Side-chain requirements for a minibinder against the ubiquitin-like domain of UHRF2

The surface covered by the binder lay across the β-sheet and adjoining loops of the ubiquitin-like domain of the human E3 ubiquitin-protein ligase UHRF2. All structures and binding effects described here were computed, and none was measured in an experiment.

Target sequence: MWIQVRTIDGSKTCTIEDVSRKATIEELRERVWALFDVRPECQRLFYRGKQLENGYTLFDYDVGLNDIIQLLVRPDPD

Starting 85-residue minibinder: SNNNNKAIKLALFDILEEFVIIWMKRQAGEEEEEDEEEVEEVARLLEEAKKTGDPRVLRRLRRVLRRNITRKHIILIIKVIKSLQ

Predicted complex (target, then binder):
Amino acid sequence: MWIQVRTIDGSKTCTIEDVSRKATIEELRERVWALFDVRPECQRLFYRGKQLENGYTLFDYDVGLNDIIQLLVRPDPD
Amino acid sequence: SNNNNKAIKLALFDILEEFVIIWMKRQAGEEEEEDEEEVEEVARLLEEAKKTGDPRVLRRLRRVLRRNITRKHIILIIKVIKSLQ
């Protein structure tokens, strides 16, 4: 399936293609890193008011085709 | 000053993350009435926090946002964080 990731302020939206509902949130973070140039530890991901946590899958959060995941970028302290 | 900006940026991000969660748990998009005086107060507090990093300013900012968090407030906080270098 494919999904969209969009920054909270709406400034950037990217499509993630060929993602399984069985994909882990860790795998999603790697895809987001490639597209947004934001390291996983600086990512806060949200779907329908829930924060997406490592150790779960997109299926666990009921994420489906054409859904939008919101991204909040933590400033890099370095 | 660069280290001070990093500390202020992170403190504002902690506030942002807390209130994004609250904002998203509301029935978003329905009854976001904008109070112009409140928006101006948030903007003044953000500018003061940017200049000083004063914990008392950050505490007041949290109090104001706790009463009513809107998308405009979230965008303002993000803008200020981006302006800190």
């Amino acid at each position: 399936m494919w999904i969209q990731v969009r920054t909270i302020d709406g400034s950037k939206t990217c499509t993630i293609e060929d993602v399984s509902r069985k994909a882990t949130i860790e795998e999603l973070r790697e895809r987001v890193w490639a597209l947004f140039d934001v390291r996983p530890e600086c990512q806060r991901l949200f779907y329908r008011g829930k924060q997406l946590e490592n150790g779960y899958t997109l299926f666990d959060y009921d994420v489906g085709l054409n859904d939008i995941i919101q991204l909040l970028v933590r400033p890099d302290p370095d | 000053s660069n280290n001070n900006n990093k500390a202020i940026k992170l403190a504002l991000f902690d506030i942002l993350e807390e209130f994004v969660i609250i904002w998203m748990k509301r029935q978003a998009g329905e009854e976001e009435e904008e109070d112009e005086e409140e928006v101006e107060e948030v903007a003044r507090l953000l500018e003061e926090a940017k200049k000083t990093g004063d914990p008392r300013v950050l505490r007041r900012l949290r109090r104001v946002l706790r009463r009513n968090i809107t998308r405009k407030h979230i965008i303002l906080i993000i803008k200020v964080i981006k302006s800190l270098q």

On the target, strand residues Phe46 and Leu72 formed a hydrophobic patch with loop residue Ile8. Arg44 and Asp9 bordered it with charge, and Arg74 to Pro77 extended it along the tail. The binder laid helix 1 across the sheet and tail, while helix 4 met the Ile8–Asp9 loop. Each round mutated the best binder so far, termed the parent sequence. Residues below belong to the binder unless assigned to the target.

1. Together, p.Lys6Asn, p.Phe13Ser and p.Lys82Tyr were predicted to weaken binding. The Phe13 ring had spanned target Leu72 to Pro75, whereas serine kept only the Pro75 contact and made a backbone hydrogen bond with target Arg74. Tyr82 gave up the salt bridge to target Asp9. New salt bridges from Asp14 and Glu17 to target Arg74 apparently could not offset these losses.

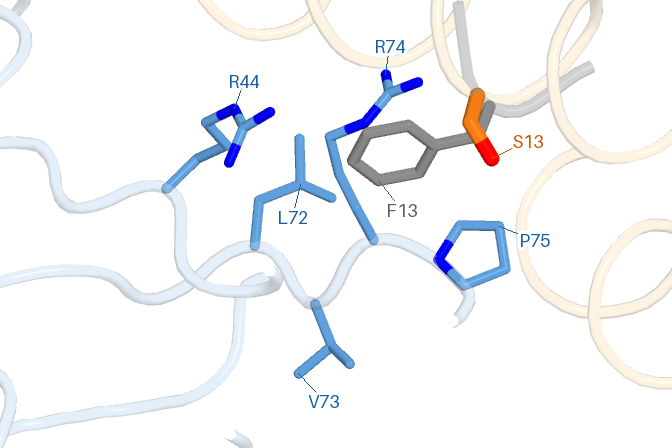
The p.Phe13Ser site, with the old side chain in gray, the new in orange, and target Arg44 and Leu72 to Pro75 in blue. In every panel, a dashed line is a polar contact in that particular model; some don't hold up in repeat predictions, and the text doesn't count them.

2. With p.Leu10Phe and p.Met24Phe, the design was less likely to bind, by the model. Phe10 added target Arg74 and Pro75 to its Pro77 contact, and Phe24 reached target Ile8 while retaining Phe46 and Gln70. This broader packing did not explain the decline.

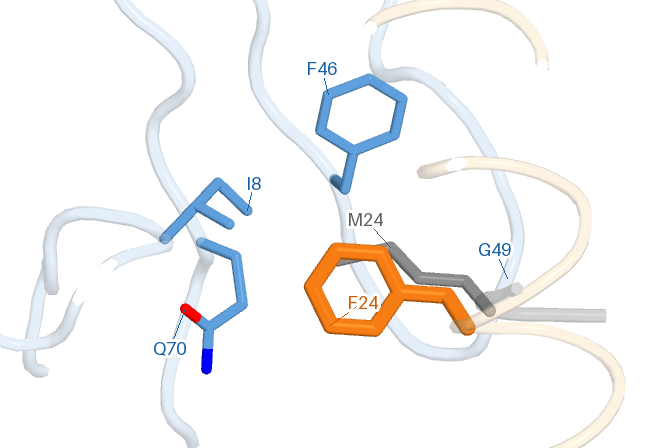
Mutation p.Met24Phe beside target Ile8, Phe46, Gly49 and Gln70.

3. The pair p.Lys6Phe and p.Glu17Trp left predicted binding about the same. Phe6 extended along target Pro75 to Pro77. Trp17 exchanged the salt bridge with target Arg44 for packing against Arg44, Gln51 and Leu72 and a hydrogen bond to Gln51. Added surface may have balanced the lost charge pair, and neither mutation was kept.

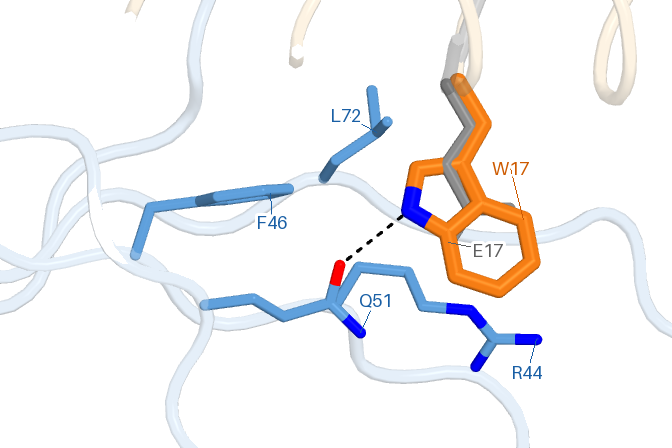
Mutation p.Glu17Trp with target Arg44, Phe46, Gln51 and Leu72.

4. Introducing p.Val20Tyr and p.Ile78Tyr was expected to make little difference. Tyr20 reached target Ile8 as well as Phe46, and Tyr78 added target Leu72 to Ile8 and Asp9, although Met24 lost target Gln70. The patch seemed to tolerate these rings without rewarding them, and the starting design remained the parent sequence.

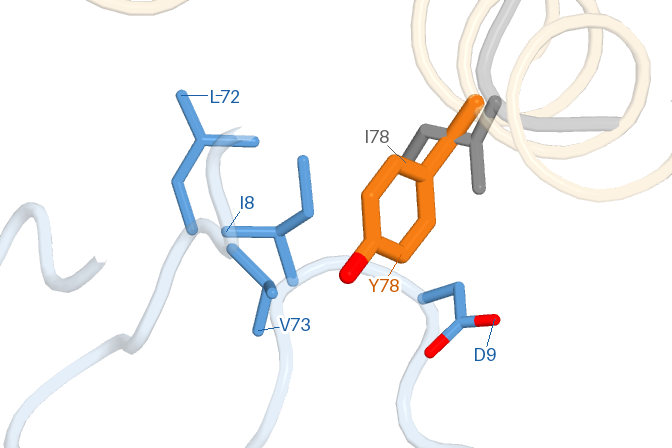
Mutation p.Ile78Tyr near target Ile8, Asp9, Leu72 and Val73.

5. Mutations p.Lys6Leu and p.Met24Ile were predicted to strengthen binding, and both entered the parent sequence. Leu6 lay against target Pro77 as lysine had, plausibly offering the nonpolar ring a better partner. Ile24 stayed on target Phe46 and traded Gln70 for Gly49, while Val20 gained target Leu72. Neither mutation could be credited separately.

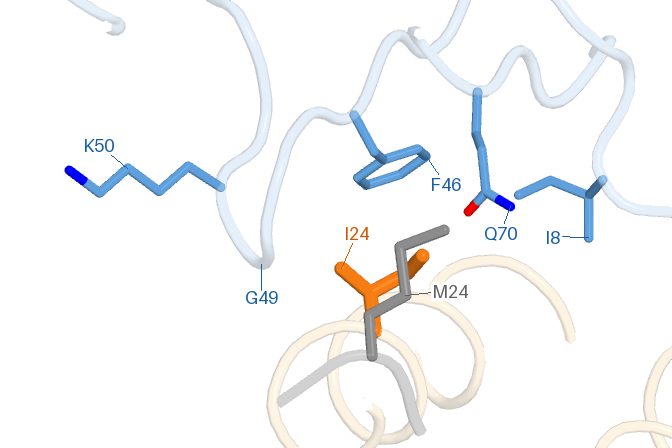
Mutation p.Met24Ile among target Ile8, Phe46, Gly49 and Gln70.

6. Combining p.Lys9Ala, p.Ile24Met and p.Ala28Gln was expected to help, and all three were carried forward. The restored methionine recovered target Gln70 while holding Phe46 and Gly49. Ala9 still touched target Pro75, suggesting that lysine's length was unnecessary, and Gln28 made no stable contact. Elsewhere, Leu10 gained target Arg74, Phe13 reached target Arg44, and Glu17 hydrogen-bonded to target Gln51, although Glu17 and Val20 left target Leu72.

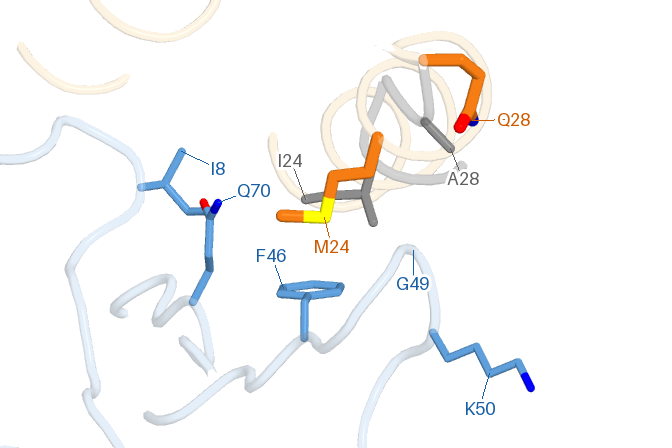
Mutations p.Ile24Met and p.Ala28Gln with target Phe46, Gly49, Lys50 and Gln70.

7. By the model, p.Val20Met, p.Met24Tyr and p.Gln85Val made binding less likely. Met20 added target Ile8, but Tyr24 lost target Gln70 and Val85 only grazed target Pro75, where glutamine had rested. Ile21 also left target Phe46 and Glu17 lost its hydrogen bond, so the larger side chains may have unsettled helix 1.

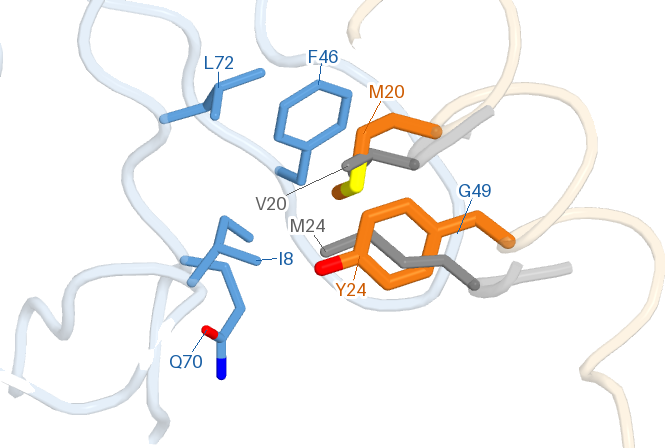
Mutations p.Met24Tyr and p.Val20Met beside target Ile8, Phe46, Gly49 and Gln70.

8. The set p.Glu17Asn, p.Met24Gly and p.Lys25Thr was expected to hurt. Short, neutral Asn17 kept the hydrogen bond to target Gln51 but lost Arg44. Glycine removed the side chain covering target Phe46 and Gln70 and may also have loosened the helix. Closer contact between Thr25 and target Gly49 appeared insufficient compensation.

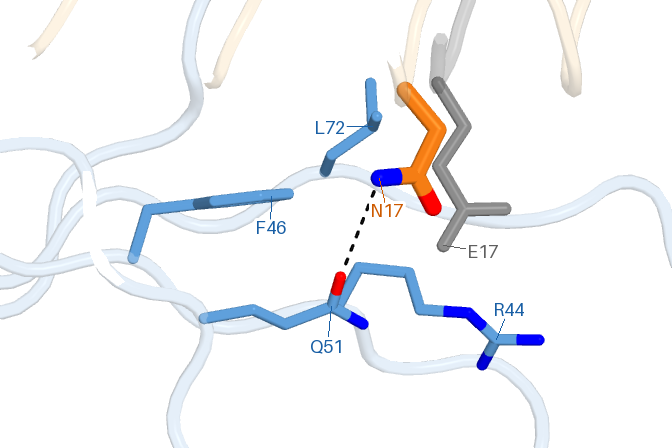
Mutation p.Glu17Asn with target Arg44, Phe46, Gln51 and Leu72.

9. After p.Ile21Tyr and p.Gln85Lys, predicted binding weakened. Isoleucine had rested on target Phe46, whereas the tyrosine merely brushed Gly49, perhaps because its ring did not fit the same space. Lys85 lost target Pro75, and the hydrogen bond from Glu17 to target Gln51 disappeared.

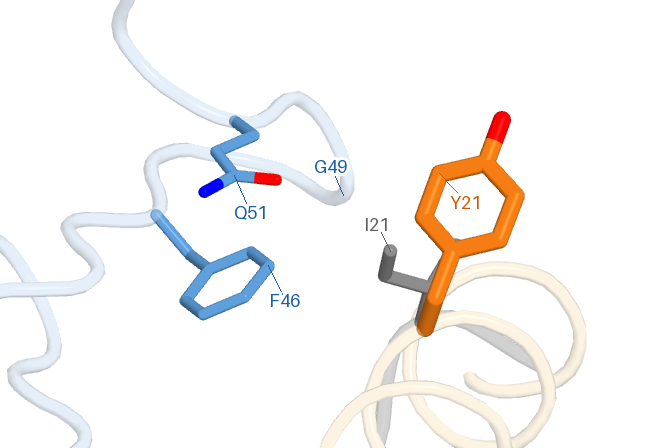
Mutation p.Ile21Tyr near target Phe46, Gly49 and Gln51.

10. Jointly, p.Phe13Ile, p.Leu16Phe and p.Val20Lys were predicted to weaken binding greatly. The binder could no longer be placed reliably, so its new contacts were unknown. The original residues had covered the hydrophobic centre, including target Leu72 and Phe46, and reshaping that face while adding a charge probably spoiled the fit.

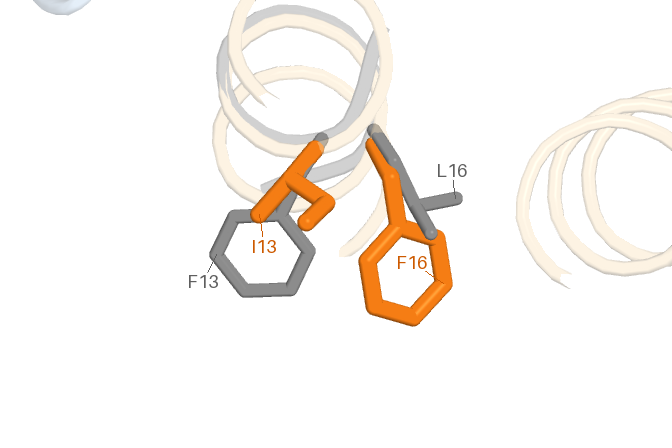
Mutations p.Phe13Ile and p.Leu16Phe, with the old binder superimposed on the new pose and no target residue near enough to draw.

11. A design carrying p.Leu10Ala, p.Glu17Gln and p.Ile21Ala was far less likely to bind, by the model. The alanines seemed too short: Ala10 lost target Arg74 and Pro75, and Ala21 scarcely reached target Phe46. Gln17 hydrogen-bonded to target Arg44 and Gln51 but lacked the charge for a salt bridge.

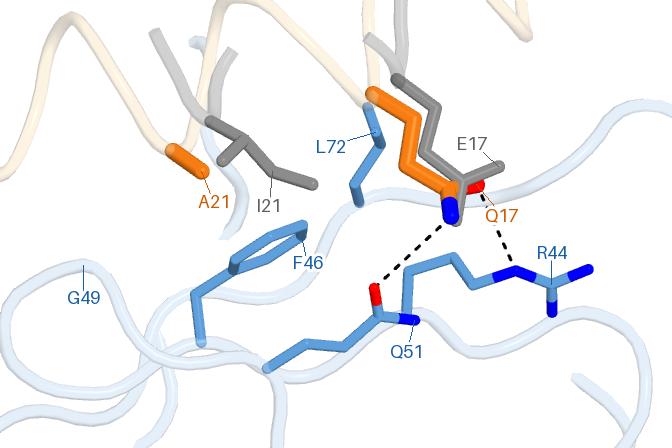
Mutations p.Glu17Gln and p.Ile21Ala beside target Arg44, Phe46, Gly49 and Gln51.

12. Pairing p.Ala9Leu with p.Phe13Gln was expected to hurt severely. Leu9 simply retained target Pro75. Gln13 held target Arg74 and Pro75 but lost Arg44, Leu72 and Val73, and Leu10 came away from the target's tail. As in round 1, a polar residue appeared unable to replace the ring, despite the same new salt bridges to target Arg74.

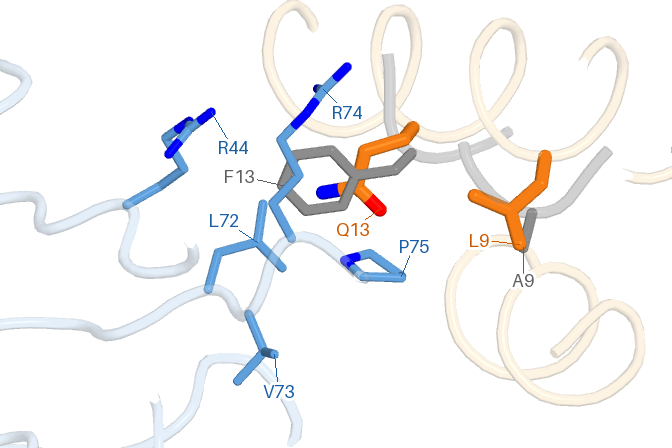
Mutations p.Phe13Gln and p.Ala9Leu with target Arg44 and Leu72 to Pro75.

13. For p.Leu10Gln, p.Phe13Trp and p.Glu17Gln, the model predicted much weaker binding. Tryptophan preserved the ring's contacts except target Arg44, while Gln10 only skimmed target Arg74. Gln17 replaced the salt bridge to target Arg44 with a hydrogen bond and lost Gln51. The resemblance to round 11 suggested that positions 10 and 17 contributed, leaving tryptophan's own effect uncertain.

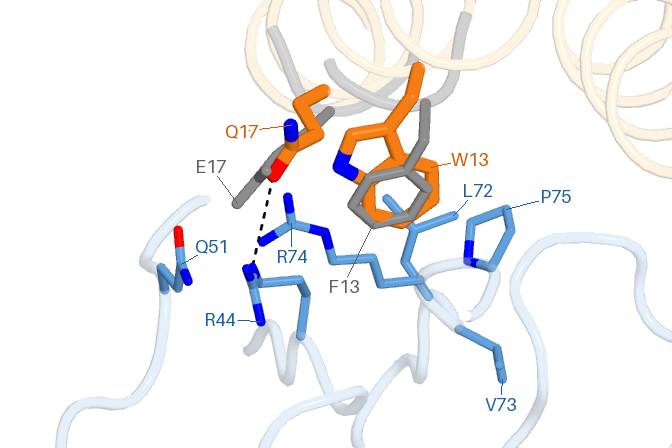
Mutations p.Phe13Trp and p.Glu17Gln near target Arg44, Gln51 and Leu72 to Pro75.

14. With p.Leu10Thr, p.Ile74Leu and p.Ile78Lys, predicted binding fell sharply. Thr10 largely withdrew from target Arg74 and Pro75. Lys78 formed a salt bridge with target Asp9 but surrendered isoleucine's packing on Ile8 and Asp9. Although Leu74 settled against target Ile8, the lost nonpolar contacts probably outweighed the gains.

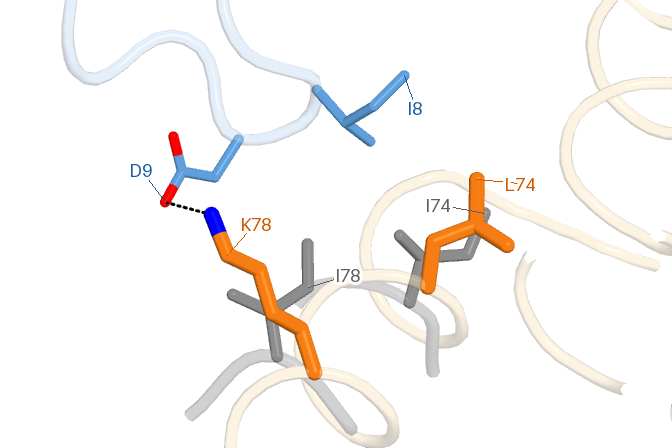
Mutations p.Ile78Lys and p.Ile74Leu beside target Ile8 and Asp9.

15. The combination of p.Leu16Ala, p.Ile21Pro and p.Asp54Ser was predicted to strengthen binding and was retained. Ala16 still reached target Leu72, Pro21 added target Gly49 to Phe46, and loop residue Ser54 made no stable contact. Met24 moved from target Gln70 onto Tyr47 and Arg48, and Ile75 gained target Asp9. Proline usually disrupts helices, but here it may, with the smaller Ala16, have let helix 1 settle against the target's Tyr47–Gly49 loop.

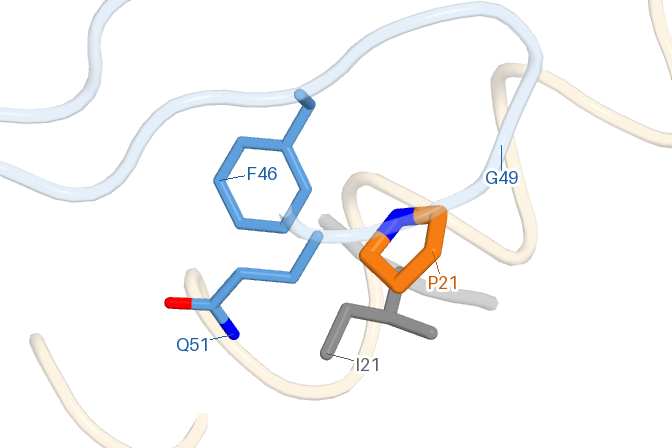
Mutation p.Ile21Pro with target Phe46, Gly49 and Gln51.

Round 15 gave the best design, which had a confidently modelled interface and was predicted to be far more likely to bind than the start. It carried p.Lys6Leu, p.Lys9Ala, p.Leu16Ala, p.Ile21Pro, p.Ala28Gln and p.Asp54Ser, with Gln28 now hydrogen-bonded to the backbone of target Arg48.

Final sequence: SNNNNLAIALALFDIAEEFVPIWMKRQQGEEEEEDEEEVEEVARLLEEAKKTGSPRVLRRLRRVLRRNITRKHIILIIKVIKSLQ

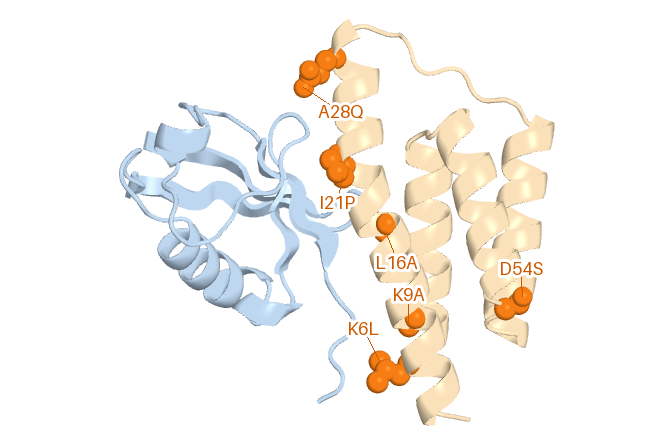
The final complex, with the target in pale blue, the binder in pale orange, and side chains differing from the start as orange spheres.

Because mutations were always tested in groups, preferences at single positions remained inferences. The predictions favored phenylalanine at 13, spanning the target's sheet and tail, supported by nonpolar Leu6, Ala9 and Leu10. Over target Leu72 and Phe46 they favored the modest aliphatic side chains of Ala16, Val20 and Pro21, with flexible Met24 alongside, while Ile78 covered target Ile8. At the rim, Glu17 and Lys82 complemented target Arg44 and Asp9. The predictions disfavored designs that replaced Phe13 or Leu10, put an amide at 17, placed lysine at 20 or 78, or used aromatic or very small residues at 21 or 24. Overall, they favored a closely fitted hydrophobic face edged by matching charges over added bulk.